Editing a minibinder against NADPH-dependent 7-cyano-7-deazaguanine reductase

The starting design is a 71-residue minibinder with strands and a helix, and modeling finds no reliable way to seat it on its target, a bacterial NADPH-dependent 7-cyano-7-deazaguanine reductase (possibly just one domain of it). All structures and effects on binding here are computed, and none has been tested by experiment.

Target sequence: MSDTTFKQYEENEDYKERSASEIRSEIKKEAPLLSFEFQEQGEGEHWVTIASPEFTAICPFSNWPDFGSVEIQYVPNKKCLELKSFKIYINSYRNVKVFHETVTEIIFADFLEAVEPKKAKIVVDMNVRGNIKTICKKYYNCLDTSN

Starting binder: EMGYELFSITVKTDYDDDGNPKKVTIRAIRELGEETYEIIDARNNDGDLLEAYEISDEVFEVAYDFLNSFN

Predicted starting complex, target first:
């Protein structure tokens, strides 16, 4: 588990990893995700795709930027994601030191909290760093929409 | 290079007979370039490991539909 996702003490004694909760708190202060009211007008599922083809965060081991993409697809319930806030939110990760798995957890958690969709999926596809490439995919589905 | 796809599927089901909401998270992994995935585990809201018989068919259907939706 730890060796494939995190190496904290590689030649840098000052290095300290921030927790997912700390990262989320800081991002929410400066670049919160926003939503707006959505009223479904007809039958069928209304799928929305939002993508950022240029996503950047900092590799905790090398201190160099990692490059990749973020895509979210969702079916709105009562809210849709406000796109200007999404652009600002995604750009706020440019200087955040975070592993790919962690940043995927953070972004999806923030999205679900802001939008509260019927269902959603996220794909975070980062370019190869080191010797292993990881593509992280999460899905959320609320089967009982009466709740 | 070598790589993996990590999947995490969270399904919020209806309420149980006691009125508590249920949520099940299933994790899976697939090597890049492969079509076959392997289930790692399934856990409830409290993080407790679930056995297959403790997971409803509806939850499995949602999870497999999602996993199969990637190419």
């Amino acid at each position: 588990m730890s060796d494939t996702t995190f190496k904290q003490y590689e030649e840098n004694e000052d290095y300290k990893e921030r927790s997912a909760s700390e990262i989320r708190s800081e991002i929410k202060k400066e670049a919160p995700l926003l939503s707006f009211e959505f009223q479904e007008q007809g039958e069928g599922e209304h799928w929305v795709t939002i993508a950022s083809p240029e996503f950047t965060a900092i590799c905790p081991f090398s201190n160099w930027p990692d490059f990749g993409s973020v895509e979210i697809q969702y079916v709105p319930n009562k809210k849709c994601l406000e796109l200007k806030s999404f652009k600002i939110y995604i750009n706020s990760y440019r200087n955040v030191k975070v592993f790919h798995e962690t940043v995927t957890e953070i972004i999806f958690a923030d999205f679900l909290e802001a939008v509260e969709p019927k269902k959603a999926k996220i794909v975070v596809d980062m370019n190869v760093r080191g010797n292993i490439k990881t593509i992280c995919k999460k899905y959320y589905n609320c089967l009982d929409t009466s709740n | 290079e070598m790589g993996y796809e990590l999947f995490s599927i969270t399904v919020k089901t209806d309420y149980d007979d006691d009125g508590n909401p249920k949520k099940v998270t299933i994790r899976a992994i697939r090597e890049l370039g492969e079509e076959t995935y392997e289930i790692i585990d399934a856990r409830n809201n409290d993080g407790d490991l679930l056995e297959a018989y403790e997971i409803s068919d509806e939850v499995f259907e949602v999870a497999y539909d999602f996993l199969n939706s990637f190419n």

Each round edits the template, meaning the best binder so far, and is judged against it.

1. E5D/F7Y shortens an acidic side chain and adds a hydroxyl to a ring in the binder's first strand. With the template unplaced, neither Glu5 nor Phe7 has a known partner. Does the pair make a better binder? No, a worse one is predicted. The variant also lacks a reliable pose, so there are no contacts to explain why.

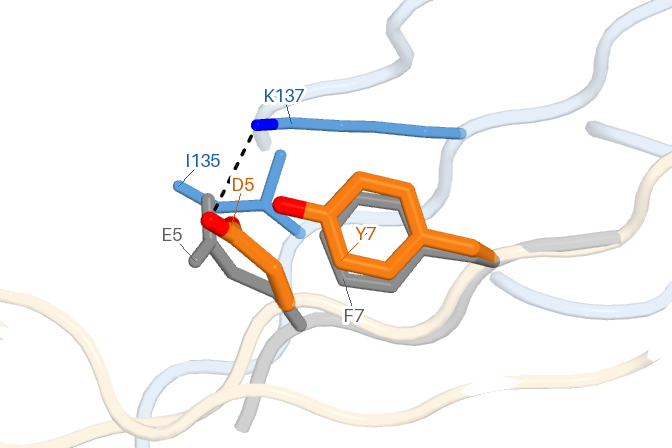
E5D/F7Y is shown with target Ile135 and Lys137, with old side chains in gray, new ones in orange and target residues in blue. Only one of the repeated predictions is pictured each time, with dashes for its possible hydrogen bonds; a bond that most other predictions lack is treated as absent in the text.

2. R30F/E58Y puts aromatic rings in place of Arg30, in the binder's second strand, and Glu58, in its helix, neither of which has established contacts. Which way does binding move? Downward, by prediction. The variant remains unplaced, and the loss cannot be assigned to either edit.

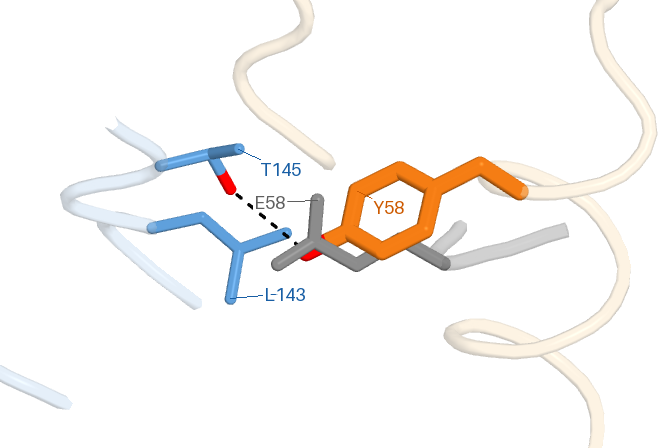
E58Y is shown with target Leu143 and Thr145.

3. S8N/V11L enlarges Ser8 and Val11, first-strand residues with no defined partners on the target. Is binding enhanced? No, it is predicted to diminish. No dependable pose emerges to show whether one edit or both are responsible.

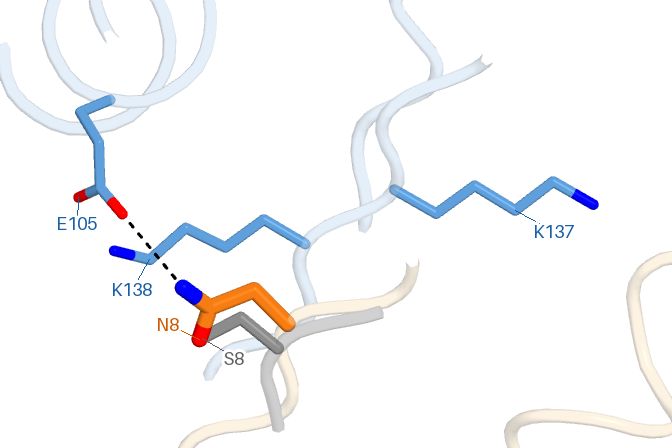
S8N is shown with target Glu105, Lys137 and Lys138.

4. Y4F removes the hydroxyl from Tyr4, another first-strand residue without known contacts. Would the variant bind better or worse than the template? Neither; predicted binding is about the same. The pose stays uncertain, and the hydroxyl appears to matter little in this setting.

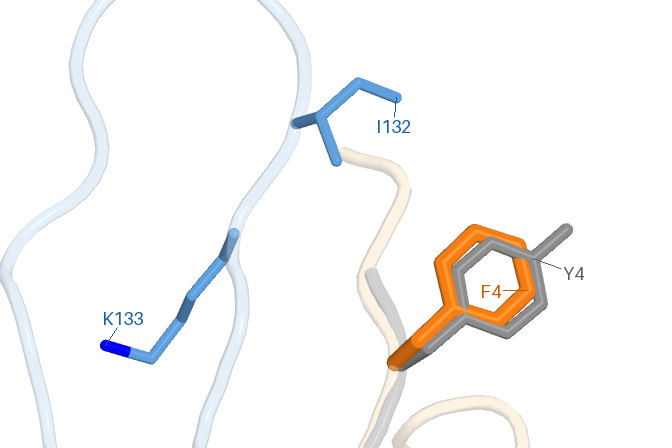
Y4F is shown with target Ile132 and Lys133.

5. S8I replaces the small, polar Ser8, still without an assigned partner, with a branched hydrocarbon. Would this variant outcompete the template? No, it is predicted to lose. Isoleucine generally suits strands, but that preference is evidently not enough here, and no trustworthy pose reveals the cause.

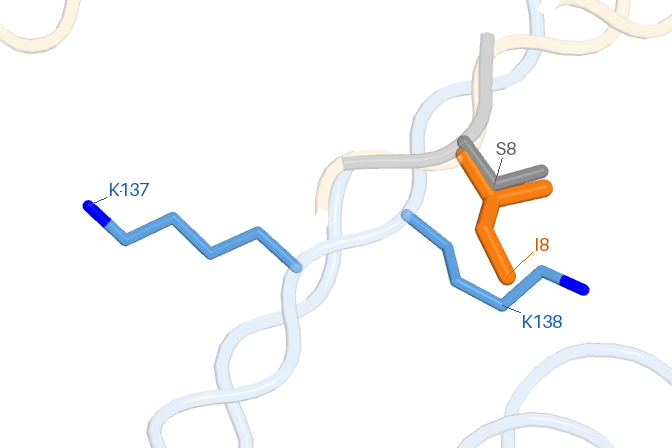
S8I is shown with target Lys137 and Lys138.

6. F70Y adds a hydroxyl to Phe70, which lies in the binder's tail and has no established contact. Does it make a better binder? No, the prediction is essentially unchanged. Tyr70 does rest against target Lys137 in the model, but that contact brings no clear advantage, and the template keeps Phe70.

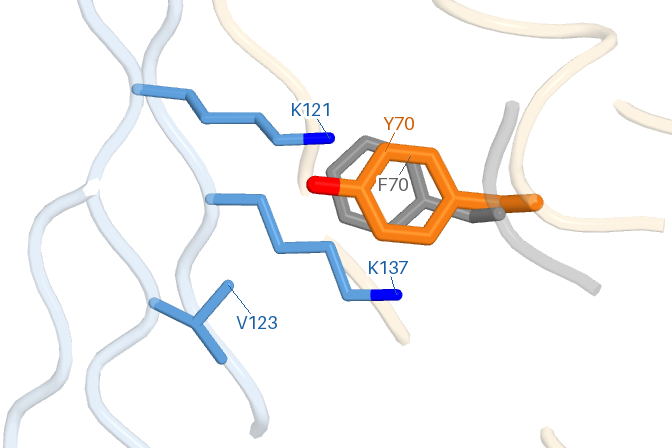
F70Y is shown with target Lys121, Val123 and Lys137.

7. L6F/S69L adds hydrophobic bulk at Leu6 in the first strand and Ser69 in the tail, both without known partners. In which direction does binding change? Predicted binding deteriorates. This variant cannot be placed reliably either, so the reason stays open and the starting design remains the template.

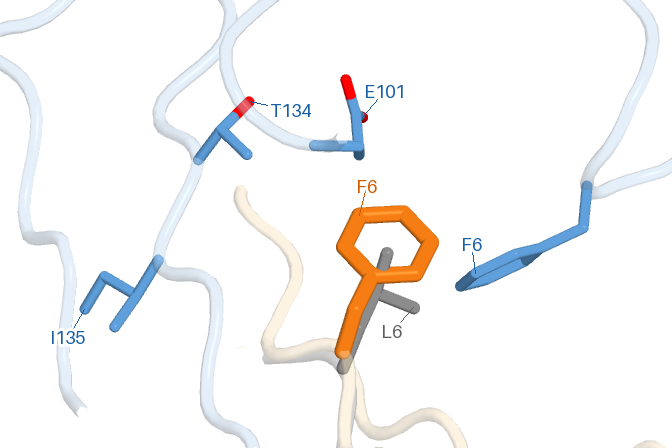
L6F is shown with target Phe6, Glu101, Thr134 and Ile135.

8. M2F/L32I/V62I swaps hydrophobic side chains at Met2 and Leu32, both in loops, and Val62 in the helix. None has a defined contact beforehand. Is binding enhanced? Yes, it is predicted to be, and the variant becomes the template.

The binder now has a defined pose, with its first strand hydrogen-bonded alongside a target strand. Phe2 bonds backbone to backbone with target Lys133, Ile32 packs against target Lys133 and Ile135, and Ile62 meets target Tyr139, Asn141 and Leu143. Better hydrophobic fit may steady the strand pairing, although no single edit can take the credit.

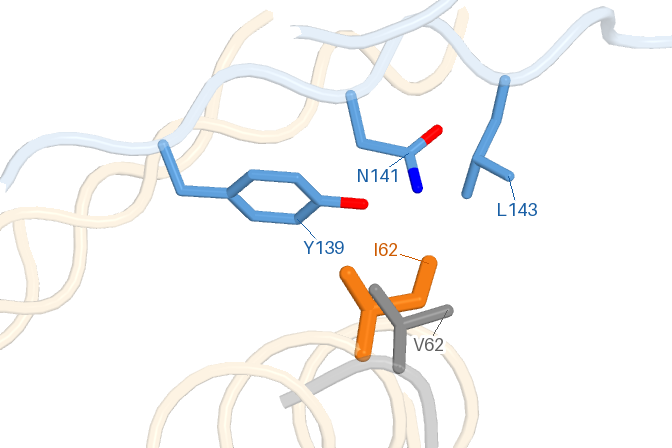
V62I is shown with target Tyr139, Asn141 and Leu143.

9. F66Y adds a hydroxyl to the helix residue Phe66, which lies against target Lys121, Lys138 and Tyr139. Would the variant bind better or worse than the template? Better, according to the prediction, so it is carried forward. Tyr66 keeps Lys121 and Tyr139 but leaves Lys138, while the binder's Phe2 gains contact with target Ile132. A ring with a polar tip may suit this partly charged surface, though no hydrogen bond from the hydroxyl appears.

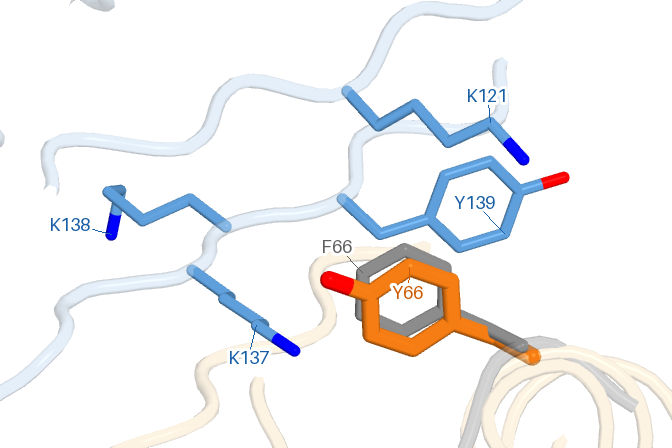
F66Y is shown with target Lys121, Lys137, Lys138 and Tyr139.

10. Y66W/F70A enlarges the ring that contacts target Lys121 and Tyr139 and removes the one resting on target Lys137. Would this variant outcompete the template? No, it would be expected to lose.

Trp66 keeps the old partners, adds target Trp47, Lys119 and Ala120, and hydrogen-bonds to Asn141. The binder's Phe7 and Val11 gain target Tyr139 and Asn141, respectively. However, Ala70 only grazes Lys137 and Tyr139, and Ile62 loses Tyr139. The larger ring may displace the helix, or the smaller residue at 70 may be costly; the two effects cannot be separated.

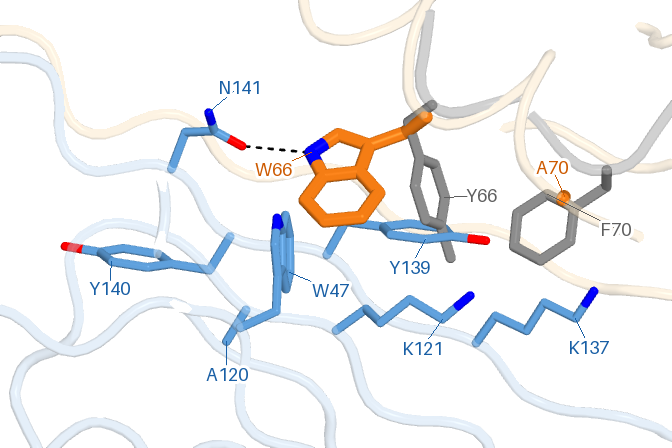
Y66W/F70A is shown with target Trp47, Ala120, Lys121, Lys137, Tyr139, Tyr140 and Asn141.

11. E58Q neutralizes Glu58, a helix residue that leans on target Leu143. Does it make a better binder? No, a worse one in the model. Gln58 still touches Leu143, but the binder's Ile62 loses target Tyr139. The charge may help position the helix, although no salt bridge to the target supports that idea.

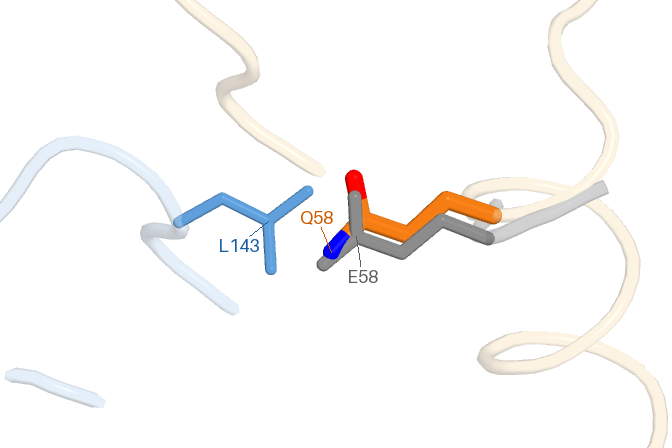
E58Q is shown with target Leu143.

12. L6A trims Leu6, which packs against target Glu101 and Thr134 while its backbone bonds to target Ile135 and Lys137. Which way does binding go? Steeply downward in the prediction, and the reliable pose disappears. Alanine can still form backbone bonds, so the likely losses are leucine's packing and its greater tendency to form a strand.

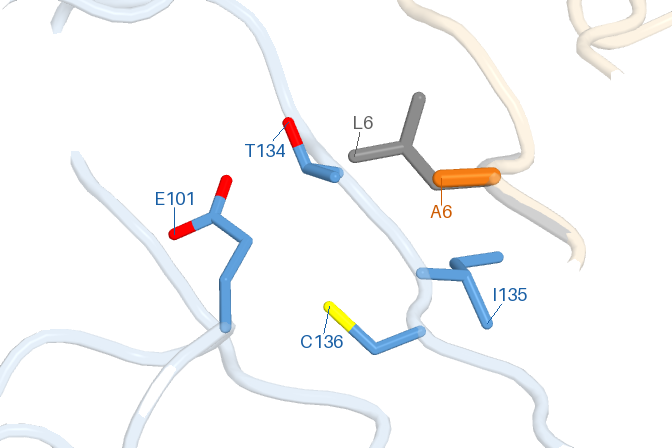
L6A is shown with target Glu101, Thr134, Ile135 and Cys136.

13. Y4F/N68D removes the hydroxyl from Tyr4, whose backbone pairs with target Lys133 and Ile135, and puts a charge on helix residue Asn68, which has no lasting target contact. Is binding enhanced? Yes, the model favors this pair, and both edits enter the template.

Phe4 keeps the same backbone bonds and Asp68 finds no steady partner, so contacts do not explain the gain. Added negative charge might complement the target's nearby lysines. Y4F alone was neutral in round 4, but that was on an unplaced template and does not prove N68D responsible.

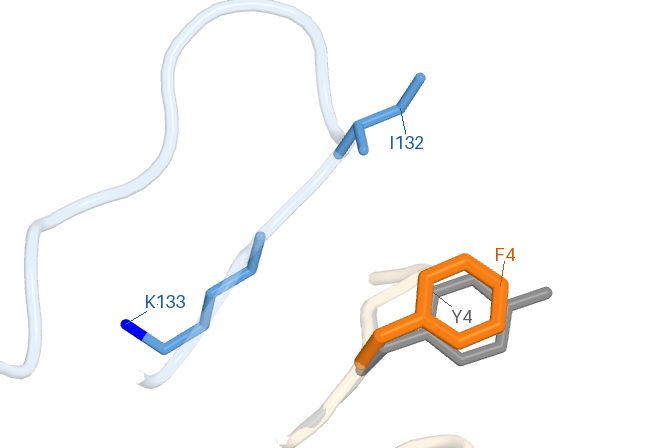
Y4F is shown with target Ile132 and Lys133.

14. Y66E puts an acid in place of the ring that packs against target Lys121 and Tyr139. Would the variant bind better or worse than the template? Far worse, by prediction.

Glu66 forms a salt bridge with Lys121 and both touches and hydrogen-bonds to Tyr139. In the binder's tail, Ser69 bonds to Lys121, while Phe70 packs against it and makes a backbone hydrogen bond to target Lys137. Yet Ile62 loses target Tyr139 and Asn141. Exposed polar bonds compete with water and probably cannot repay the loss of the ring and its neighboring packing.

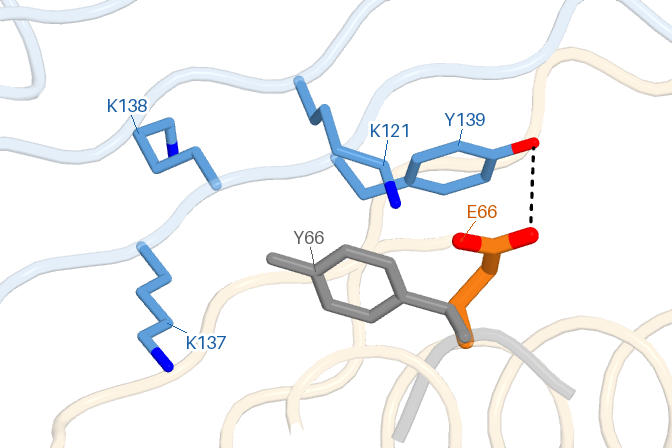
Y66E is shown with target Lys121, Lys137, Lys138 and Tyr139.

15. F70K replaces the tail's Phe70, which rests on target Lys137, with a flexible, positively charged residue. Would this variant outcompete the template? Yes, the prediction suggests it would, and it becomes the template. Lys70 scarcely reaches Lys137, while the binder's Asn71 gains a hydrogen bond to that residue. A water-friendly side chain at 70 may let the tail settle differently.

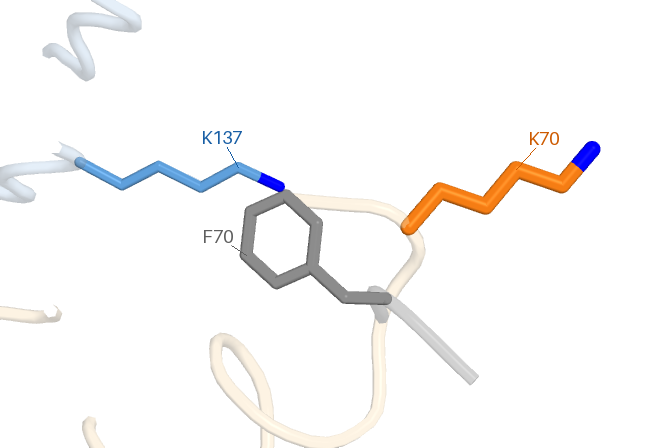
F70K is shown with target Lys137.

16. T13F installs a large ring at Thr13, a first-strand residue that only brushes target Leu143. Does it make a better binder? No, a far worse one is predicted, with no reliable pose. The ring may crowd the interface or disturb the binder's own fold; a light contact need not mean spare room.

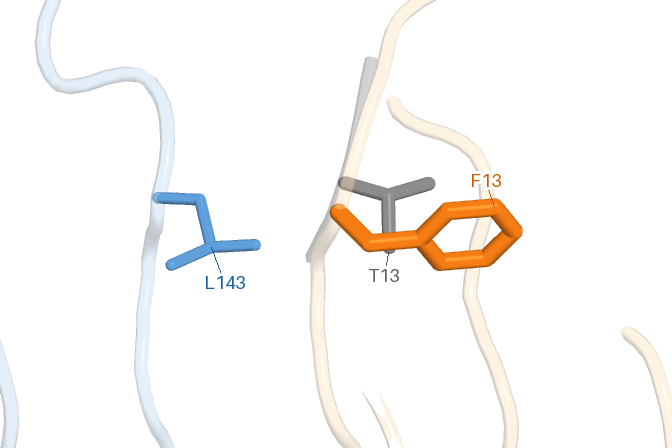
T13F is shown with target Leu143, with the variant laid onto the template's pose.

17. V11S makes Val11, which packs against target Leu143, smaller and polar. In which direction does binding move? Predicted binding falls sharply, and the variant cannot be seated with confidence. Serine probably gives up both the hydrophobic contact and valine's strong preference for a strand.

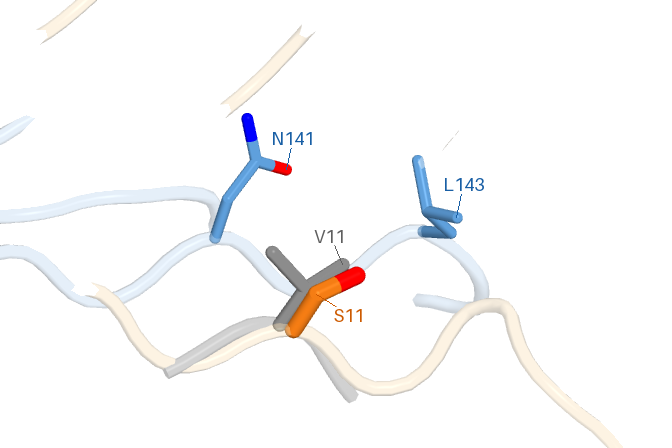
V11S is shown with target Asn141 and Leu143, with the variant laid onto the template's pose.

18. V11H replaces the same valine, against target Leu143, with a larger polar ring. Is binding enhanced? No, it is greatly diminished in the model, and the pose is again lost. Since smaller and larger polar residues both fare badly, this site seems to need a compact hydrophobic side chain.

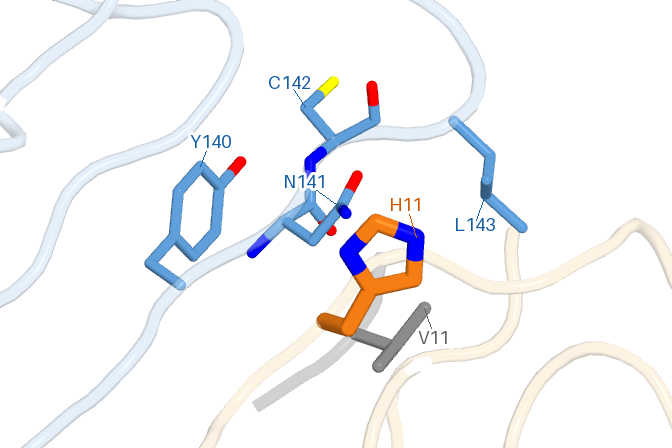
V11H is shown with target Tyr140, Asn141, Cys142 and Leu143, with the variant laid onto the template's pose.

19. S8Y enlarges Ser8, which hydrogen-bonds to target Lys138 and pairs through its backbone with target Lys137 and Tyr139. Would the variant bind better or worse than the template? Far worse, the model predicts.

Tyr8 keeps the backbone pairing but trades the bond to Lys138 for packing. The binder's Glu1 gains contact and a salt bridge with target Lys133, while Leu6 loses target Glu101 and Thr134. Bulk at 8 may push the strand out of its best fit, consistent with the setbacks for S8I and, less directly, S8N/V11L.

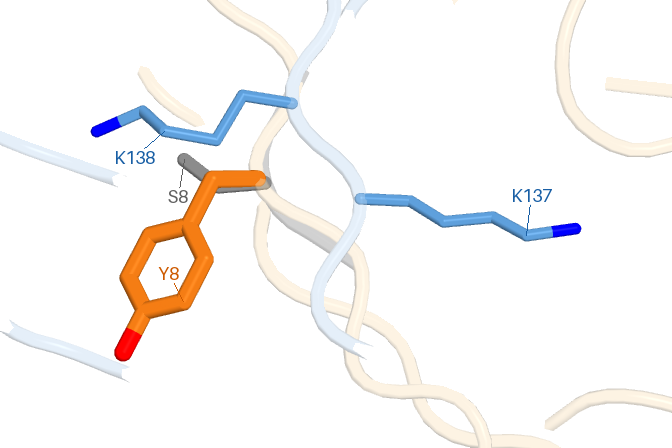
S8Y is shown with target Lys137 and Lys138.

The best design overall comes from round 15 and carries M2F/Y4F/L32I/V62I/F66Y/N68D/F70K. It has a confidently modeled interface and is predicted to bind far better than the start.

Final binder: EFGFELFSITVKTDYDDDGNPKKVTIRAIREIGEETYEIIDARNNDGDLLEAYEISDEVFEIAYDYLDSKN

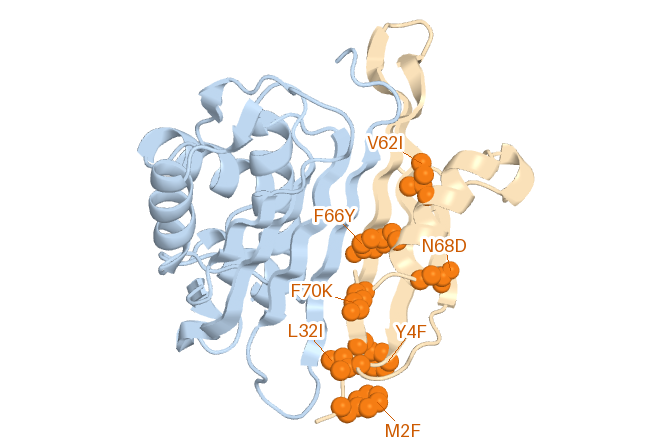
The final complex is shown with the target in pale blue, the binder in pale orange and side chains that differ from the start as orange spheres.

For this target, the predictions favor a binder that pairs its backbone along the stretch from Lys133 to Leu143, here through binder residues 2, 4, 6, 8, 10 and 12. Within that strand they favor leucine at 6 against target Glu101 and Thr134, a small hydrogen-bonding serine at 8 beside target Lys138, valine at 11 against target Leu143, and threonine over a bulky ring at 13. The binder's Glu5 adds a salt bridge to target Lys137.

Around the strand, the favored design uses hydrophobic packing: Ile32 against target Lys133 and Ile135, Ile62 against target Tyr139, Asn141 and Leu143, and Tyr66 against target Lys121 and Tyr139. Glutamate is preferred to glutamine at binder position 58, and lysine to phenylalanine at 70.

The predictions argue against trimming position 6, adding bulk at 8 or 13, making 11 polar, or exchanging the ring at 66 for an acid. They also disfavor variants in which Ile62 parts from target Tyr139, even when new contacts appear elsewhere.